# A nanobody against a bacterial PLAT domain-containing protein

The starting design is a 116-residue nanobody that sits on a largely hydrophobic patch of strands and loops in a bacterial PLAT domain-containing protein. All structures and binding effects here are computed, not observed.

Target sequence: MSKPNLLTKGVAQAGHMEWSDVSFTIGAEAANVINVAIQLKNGVGGNRSERTAVFAYLSDDANGDSIAGTAPDGNVAIGTDGVLIPVVADKAFYLISESDGDIDLDIGLTTGADTWYLVVVLPNGDLKVSGAITFAA

Starting nanobody: EVQLVESGGGLVQPGRSLTLSCAASGFTEPIPFMGWYRQAPGKQRELVAAIPYGRTLYADSVKGRFTISRDNAKNSIYLQMNSLRPEDTALYYCAAIGSLTLERYWGQGTQVTVSS

Predicted starting complex, target first:
């Protein structure tokens, strides 16, 4: 049986492409900032090779069940790679990767200690949840 | 021109239900994000529900009571609001983000008032 050769208009761009995973790299806290790198993967274990849109949000819960109640007070911004469009200030975002699938975020907390989890919603609807992003007091 | 048109707002008694609708038109690109926000007097506009890539996401204050759904063929989203409370009183806005323009668009809002 032949494979479909065409993407259907109105379907998310990765709707018929395999999505395998997202790799998170959580940096050390430095100057009240933790960098979280997000690498989007293709269906064969490599990096995606095109600019790719995903939705993301911070959660208080390791399962990513809801948007965080409290935002980090030092903001969430792009570090080096990608584009961030706020949906809820410092809590939820539409993200666009670089052409190699790379995005990184600088998350700041200037007061107190707290923990968040970064949740990425892939175009096929799958959730990928980071490890704990923990700020020491 | 891009337009988001909300409808379905009104005055209802506590404990009752209401369905909001939002139709998007004028987009020449895919719309990966659509969601509902609300703004009560004197408060900041807050996200109520969104459905990025078919995955539903709710504010804690409405989880279990509100349900968002989307009809991609019509570029429309709906908000089923059950067990309404006076604190749900607000102007409800539809929002969308286009995949190519990366612009966020707002509707004009539809008023929901929950009172005896």
């Amino acid at each position: 049986m032949s494979k479909p050769n065409l993407l259907t208009k109105g379907v998310a761009q990765a709707g018929h492409m395999e999505w395998s995973d997202v790799s998170f790299t959580i940096g050390a806290e430095a100057a009240n900032v933790i960098n979280v790198a997000i690498q989007l993967k293709n269906g064969v274990g490599g990096n995606r090779s095109e600019r790719t849109a995903v939705f993301a949000y911070l959660s208080d819960d390791a399962n990513g069940d809801s948007i965080a109640g409290t935002a980090p007070d030092g903001n969430v911004a792009i570090g080096t790679d990608g584009v961030l469009i706020p949906v809820v200030a410092d809590k939820a975002f539409y993200l666009i990767s670089e052409s190699d699938g790379d995005i990184d975020l600088d998350i700041g907390l200037t007061t107190g200690a707290d923990t968040w989890y970064l949740v990425v919603v892939l175009p096929n609807g799958d959730l990928k949840v980071s490890g704990a992003i923990t700020f020491a007091a | 021109e891009v337009q988001l048109v909300e409808s379905g707002g009104g005055l209802v008694q506590p404990g009752r239900s209401l369905t909001l609708s939002c139709a998007a038109s004028g987009f020449t690109e895919p719309i990966p994000f659509m969601g509902w926000y609300r703004q009560a007097p004197g408060k900041q506009r807050e996200l109520v529900a969104a459905i990025p890539y078919g995955r539903t996401l709710y504010a804690d204050s409405v989880k279990g009571r509100f349900t968002i759904s989307r009809d991609n063929a019509k570029n429309s989203i709906y908000l089923q609001m059950n067990s309404l409370r006076p604190e749900d009183t607000a102007l409800y806005y539809c929002a969308a983000i286009g995949s190519l323009t990366l612009e966020r668009y707002w509707g004009q809002g539809t008023q929901v008032t929950v009172s005896s």

Numbering is sequential along each chain and follows no antibody scheme. Residues belong to the binder unless marked as the target's.

In CDR2, Tyr53 lies against target Val54, Tyr94, Val121, Leu122 and Pro123, with Pro52, Arg55 and Leu57 covering the surface nearby. In CDR1, Pro32 meets target Tyr94 and Phe33 meets target Val87. CDR3 brings Ile97 and Leu102 onto target Ile85, while Arg104 and framework Tyr37 hydrogen-bond to the target backbone at Pro86 and Val87, respectively.

## CDR2 and the base of CDR3

Trial 1 is Y53R/L57Y, whose predicted affinity is far lower than that of the start, the initial running best. It removes the Tyr53 ring from hydrophobic surroundings and enlarges Leu57, which rests on target Phe55 and Ile67. No reliable pose emerges, and neither substitution can be singled out.

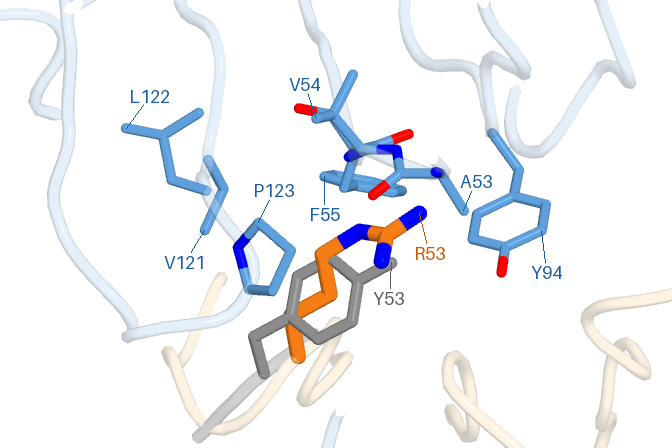
Y53R laid onto the earlier pose near target Val54, Tyr94 and Val121, with the old side chain gray, the new one orange and target residues blue. Here and below, any dashes link polar atoms that lie close in one sampled model; the text goes by what most predictions agree on, which may be fewer bonds.

In trial 2, the Y53D/R55Y variant has severely impaired predicted binding. Aspartate brings a charge to the same nonpolar site, and tyrosine replaces an arginine that touches target Val121 and Leu127 and hydrogen-bonds to the backbone of target Gly125. The variant cannot be placed with confidence, so its contacts are unknown.

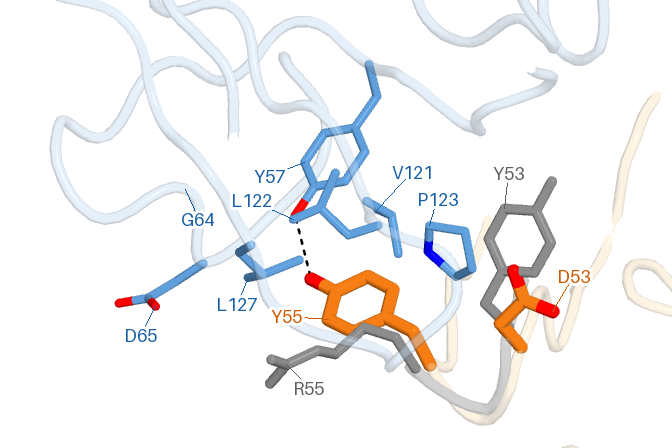
Y53D/R55Y with target Tyr57, Val121, Pro123 and Leu127.

After R55H/I97F in trial 3, the binder is expected to bind tighter. His55 keeps the contacts with target Val121 and Leu127 and trades the bond to target Gly125 for packing and a hydrogen bond with target Tyr57. Phe97 stays on target Tyr94 and meets target Val87 in place of Ile85. The pose shifts, adding a hydrogen bond from the Phe33 backbone to target Tyr94 and bringing Arg104 against target Val87. Either new ring may supply the gain, and both are carried forward.

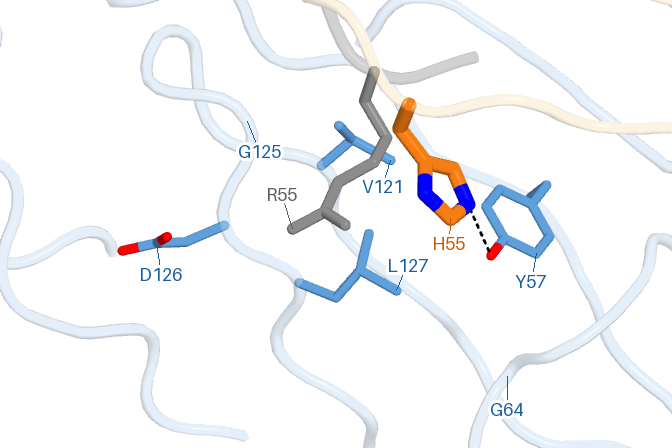
R55H with target Tyr57, Val121, Gly125 and Leu127.

For Y53R alone, trial 4, predicted binding is much lower. In the running best, Tyr53 nestles among target Val54, Phe55, Tyr94, Val121, Leu122 and Pro123, whereas arginine yields no dependable pose. A flexible, charged side chain probably cannot stand in for a ring in this nonpolar site.

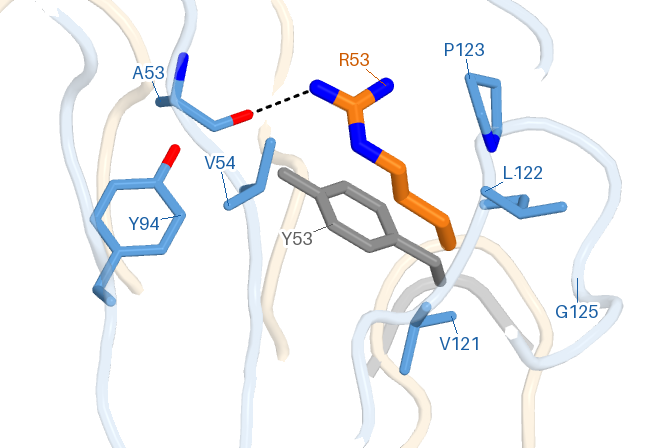
Y53R with target Val54, Tyr94, Val121 and Pro123.

## CDR3 and the aromatic contacts of CDR1 and CDR2

In trial 5, L100S is predicted to be about binding-neutral, and it is not kept. Leu100 only grazes target Pro4 and Leu7, and serine makes no lasting contact. The bond from the Phe33 backbone to target Tyr94 also disappears, apparently at little cost.

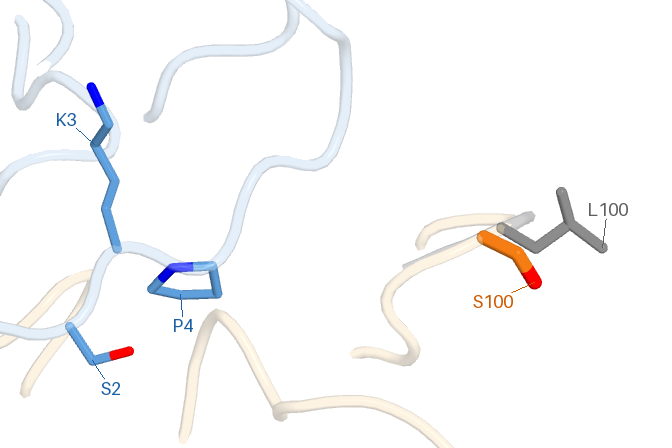
L100S with target Ser2, Lys3 and Pro4.

Trial 6, F33W/L57E, has far lower computed affinity than the running best. Phe33 fits against target Phe55, Val87 and Tyr94, and Leu57 against target Phe55 and Tyr57. Tryptophan may be too bulky, or glutamate too polar for these aromatic partners, but there is no trustworthy pose to inspect.

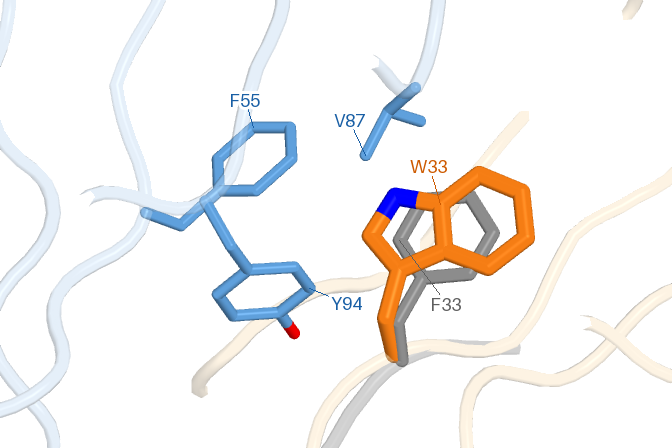
F33W laid onto the earlier pose, with target Phe55, Val87 and Tyr94.

In trial 7, the Y53F/R104Q variant is strongly impaired in modelled binding. Phe53 retains most of the tyrosine's packing but loses target Tyr94, as does Phe33. Arg104 hydrogen-bonds to the target backbone at Pro86 and Val87, while glutamine holds only target Pro86 and no longer lies against target Val87. The missing hydroxyl and the reduced backbone grip could each contribute.

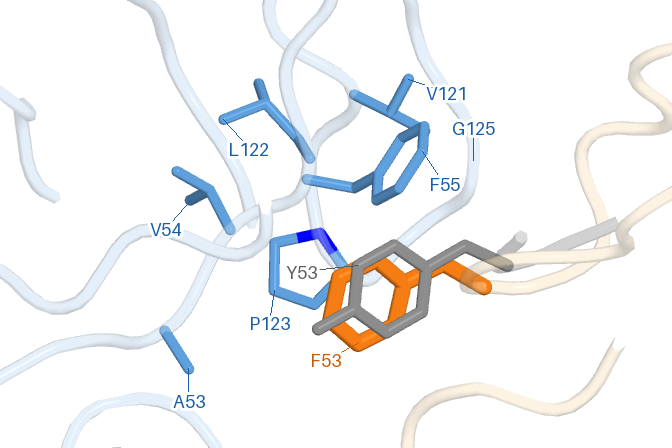
Y53F with target Val54, Phe55, Val121 and Pro123.

After S99R/R104K in trial 8, the binder is expected to bind more loosely. Position 99 stays marginal, brushing target Ala53 and Tyr94 instead of Leu7. Lys104 keeps the charge and the hold on target Val87 but loses the bond to target Pro86, which suggests that charge alone cannot replace arginine's forked hydrogen-bonding group. Phe33 and Tyr53 also lose contact with target Tyr94.

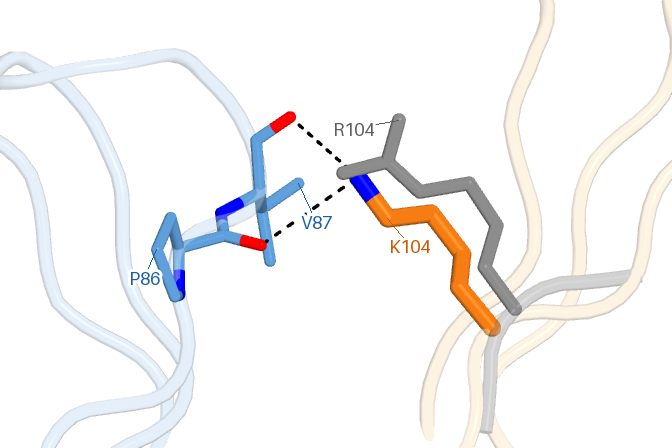
R104K with target Pro86 and Val87.

For S99R/R104H, trial 9, computed binding is lower. Arg99 now rests on target Ala53, and His104 turns to target Ile85 and Tyr94, giving up the arginine's backbone bonds. Phe33 and Tyr37 also let go of target Val87. The new packing seems insufficient to offset these losses along the strand.

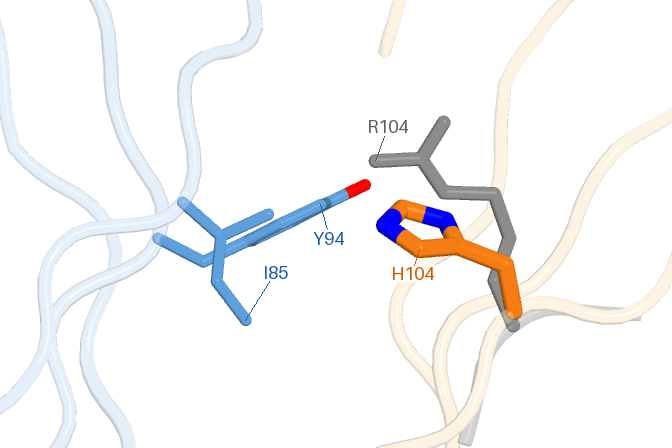
R104H with target Ile85 and Tyr94, the old binder laid onto the new pose.

In trial 10, L100R has little predicted effect on binding, and Leu100 stays. Like serine, arginine forms no persistent contact in place of the light touch on target Pro4 and Leu7. This side chain appears peripheral to the interface.

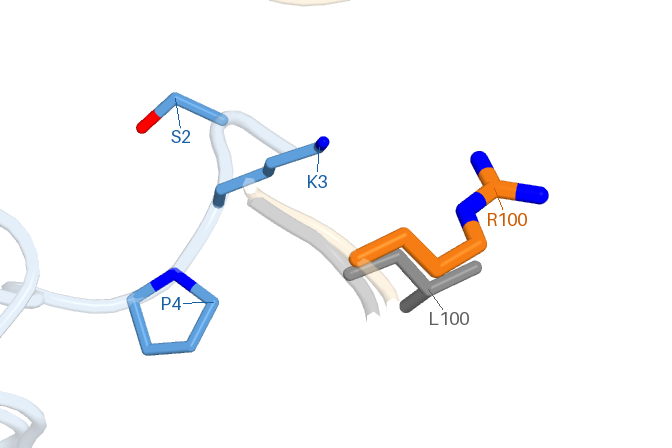
L100R with target Ser2, Lys3 and Pro4.

## Along the CDR2 loop

Trial 11, H55Q, has far lower predicted affinity than the running best. Glutamine still reaches target Val121 and Leu127 but neither stacks against nor hydrogen-bonds to target Tyr57. That loss is the likely cause, since the Phe33 backbone bond, also lost here, seems dispensable in the position 100 variants.

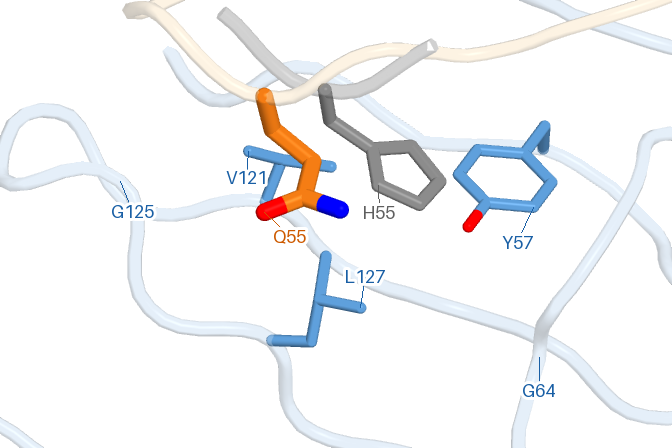
H55Q with target Tyr57, Val121 and Leu127.

In trial 12, the T56R variant shows improved predicted binding and becomes the running best. Neither threonine nor arginine holds a steady contact with the target, so direct contacts do not explain the gain. Elsewhere, Leu100 gains a backbone-to-backbone hydrogen bond with target Leu6, and the Phe33 backbone loses its bond to target Tyr94.

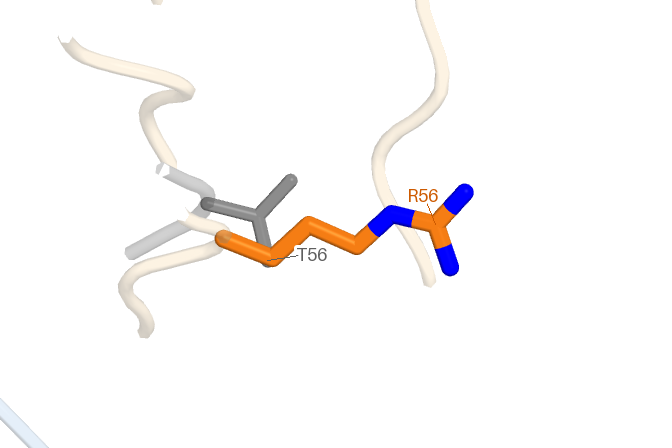
T56R, with no target residue close enough to be drawn.

## Around target Tyr94, Val87 and Tyr57

After Y53H/L102G in trial 13, the binder is expected to bind far more loosely. His53 keeps target Val121, Leu122 and Pro123 but loses target Val54, Phe55 and Tyr94. Leu102 covers target Leu6, Ile85 and Tyr94, whereas glycine scarcely reaches target Ile85. Phe97 also parts from target Tyr94. Both substitutions remove nonpolar surface, and either could account for the drop.

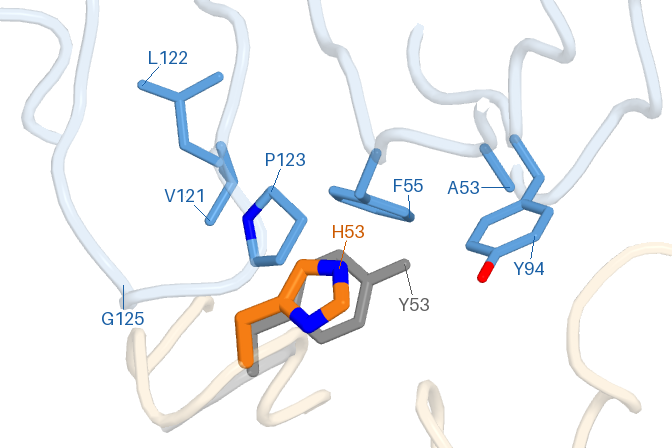
Y53H with target Phe55, Tyr94, Val121 and Pro123.

For P32N/F33Y, trial 14, predicted binding is higher, and the pair is carried forward. Pro32 by now only skims target Tyr94, while Asn32 lies against it and forms a hydrogen bond. Tyr33 keeps target Phe55 and Val87 but releases target Tyr94, and Tyr37 loses its bond to the backbone of target Val87. The asparagine contact is a plausible source of the gain, though no variant isolates it.

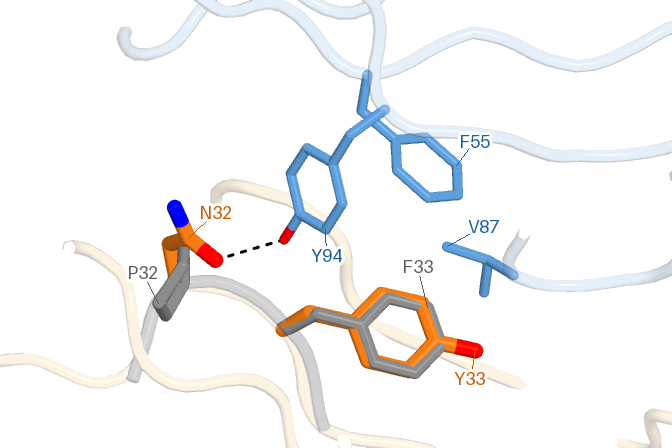
P32N/F33Y with target Phe55, Val87 and Tyr94.

In trial 15, R104Y is predicted to hinder binding greatly. Tyrosine keeps the bond to target Pro86 and the packing on target Val87, but not the bond to that valine's backbone. Phe97 moves from target Val87 to Ile85, and Leu102 leaves target Tyr94. Like the other replacements at 104, tyrosine fails to bridge the neighbouring backbone positions, which may explain the preference for arginine.

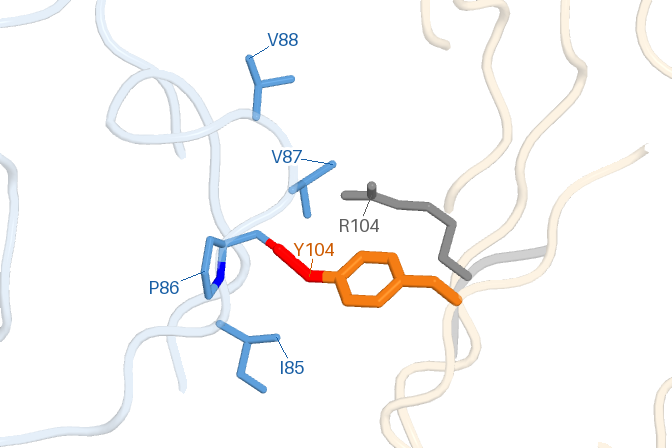
R104Y with target Ile85, Pro86, Val87 and Val88.

Trial 16, H55L, has much lower modelled affinity than the running best. Leucine touches target Tyr57 and Leu127 but loses target Val121 and cannot make the histidine's hydrogen bond. Tyr53 also loses target Val54 and Leu122, and Tyr58 loses its backbone pairing with target Ile67. Together with H55Q, this suggests that the site favors packing combined with a hydrogen bond to target Tyr57.

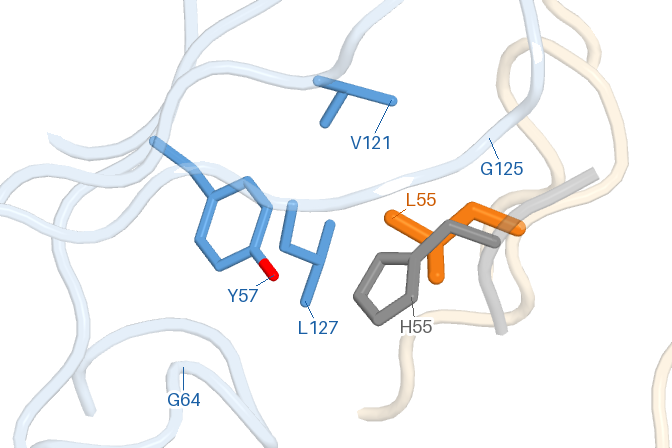
H55L with target Tyr57, Val121 and Leu127.

## The whole interface

The best design overall comes from trial 14 and carries P32N/F33Y/R55H/T56R/I97F. It is predicted to bind far better than the start, with a confidently modelled interface.

Final nanobody: EVQLVESGGGLVQPGRSLTLSCAASGFTEPINYMGWYRQAPGKQRELVAAIPYGHRLYADSVKGRFTISRDNAKNSIYLQMNSLRPEDTALYYCAAFGSLTLERYWGQGTQVTVSS

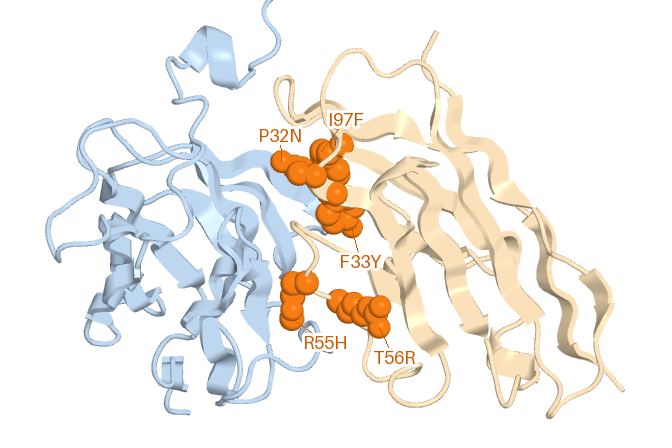
The final complex, with the target pale blue, the binder pale orange and side chains that differ from the start as orange spheres.

The predictions favor aromatic cover of the target's hydrophobic strands, secured by well-placed hydrogen bonds. The clearest preferences are tyrosine at 53, reaching from target Phe55 and Tyr94 to Pro123; histidine at 55, bonded to target Tyr57; and arginine at 104, spanning the target backbone at Pro86 and Val87. Asn32, Tyr33 and Phe97 around target Val87 and Tyr94, and the leucines at 57 and 102, are supported only by paired substitutions. Arg56 is favored without an evident contact, and position 100 tolerates serine or arginine.

The predictions argue against charge or a smaller ring at 53, glutamine or leucine at 55, and any replacement at 104 that gives up part of the backbone grip, even one that keeps the positive charge.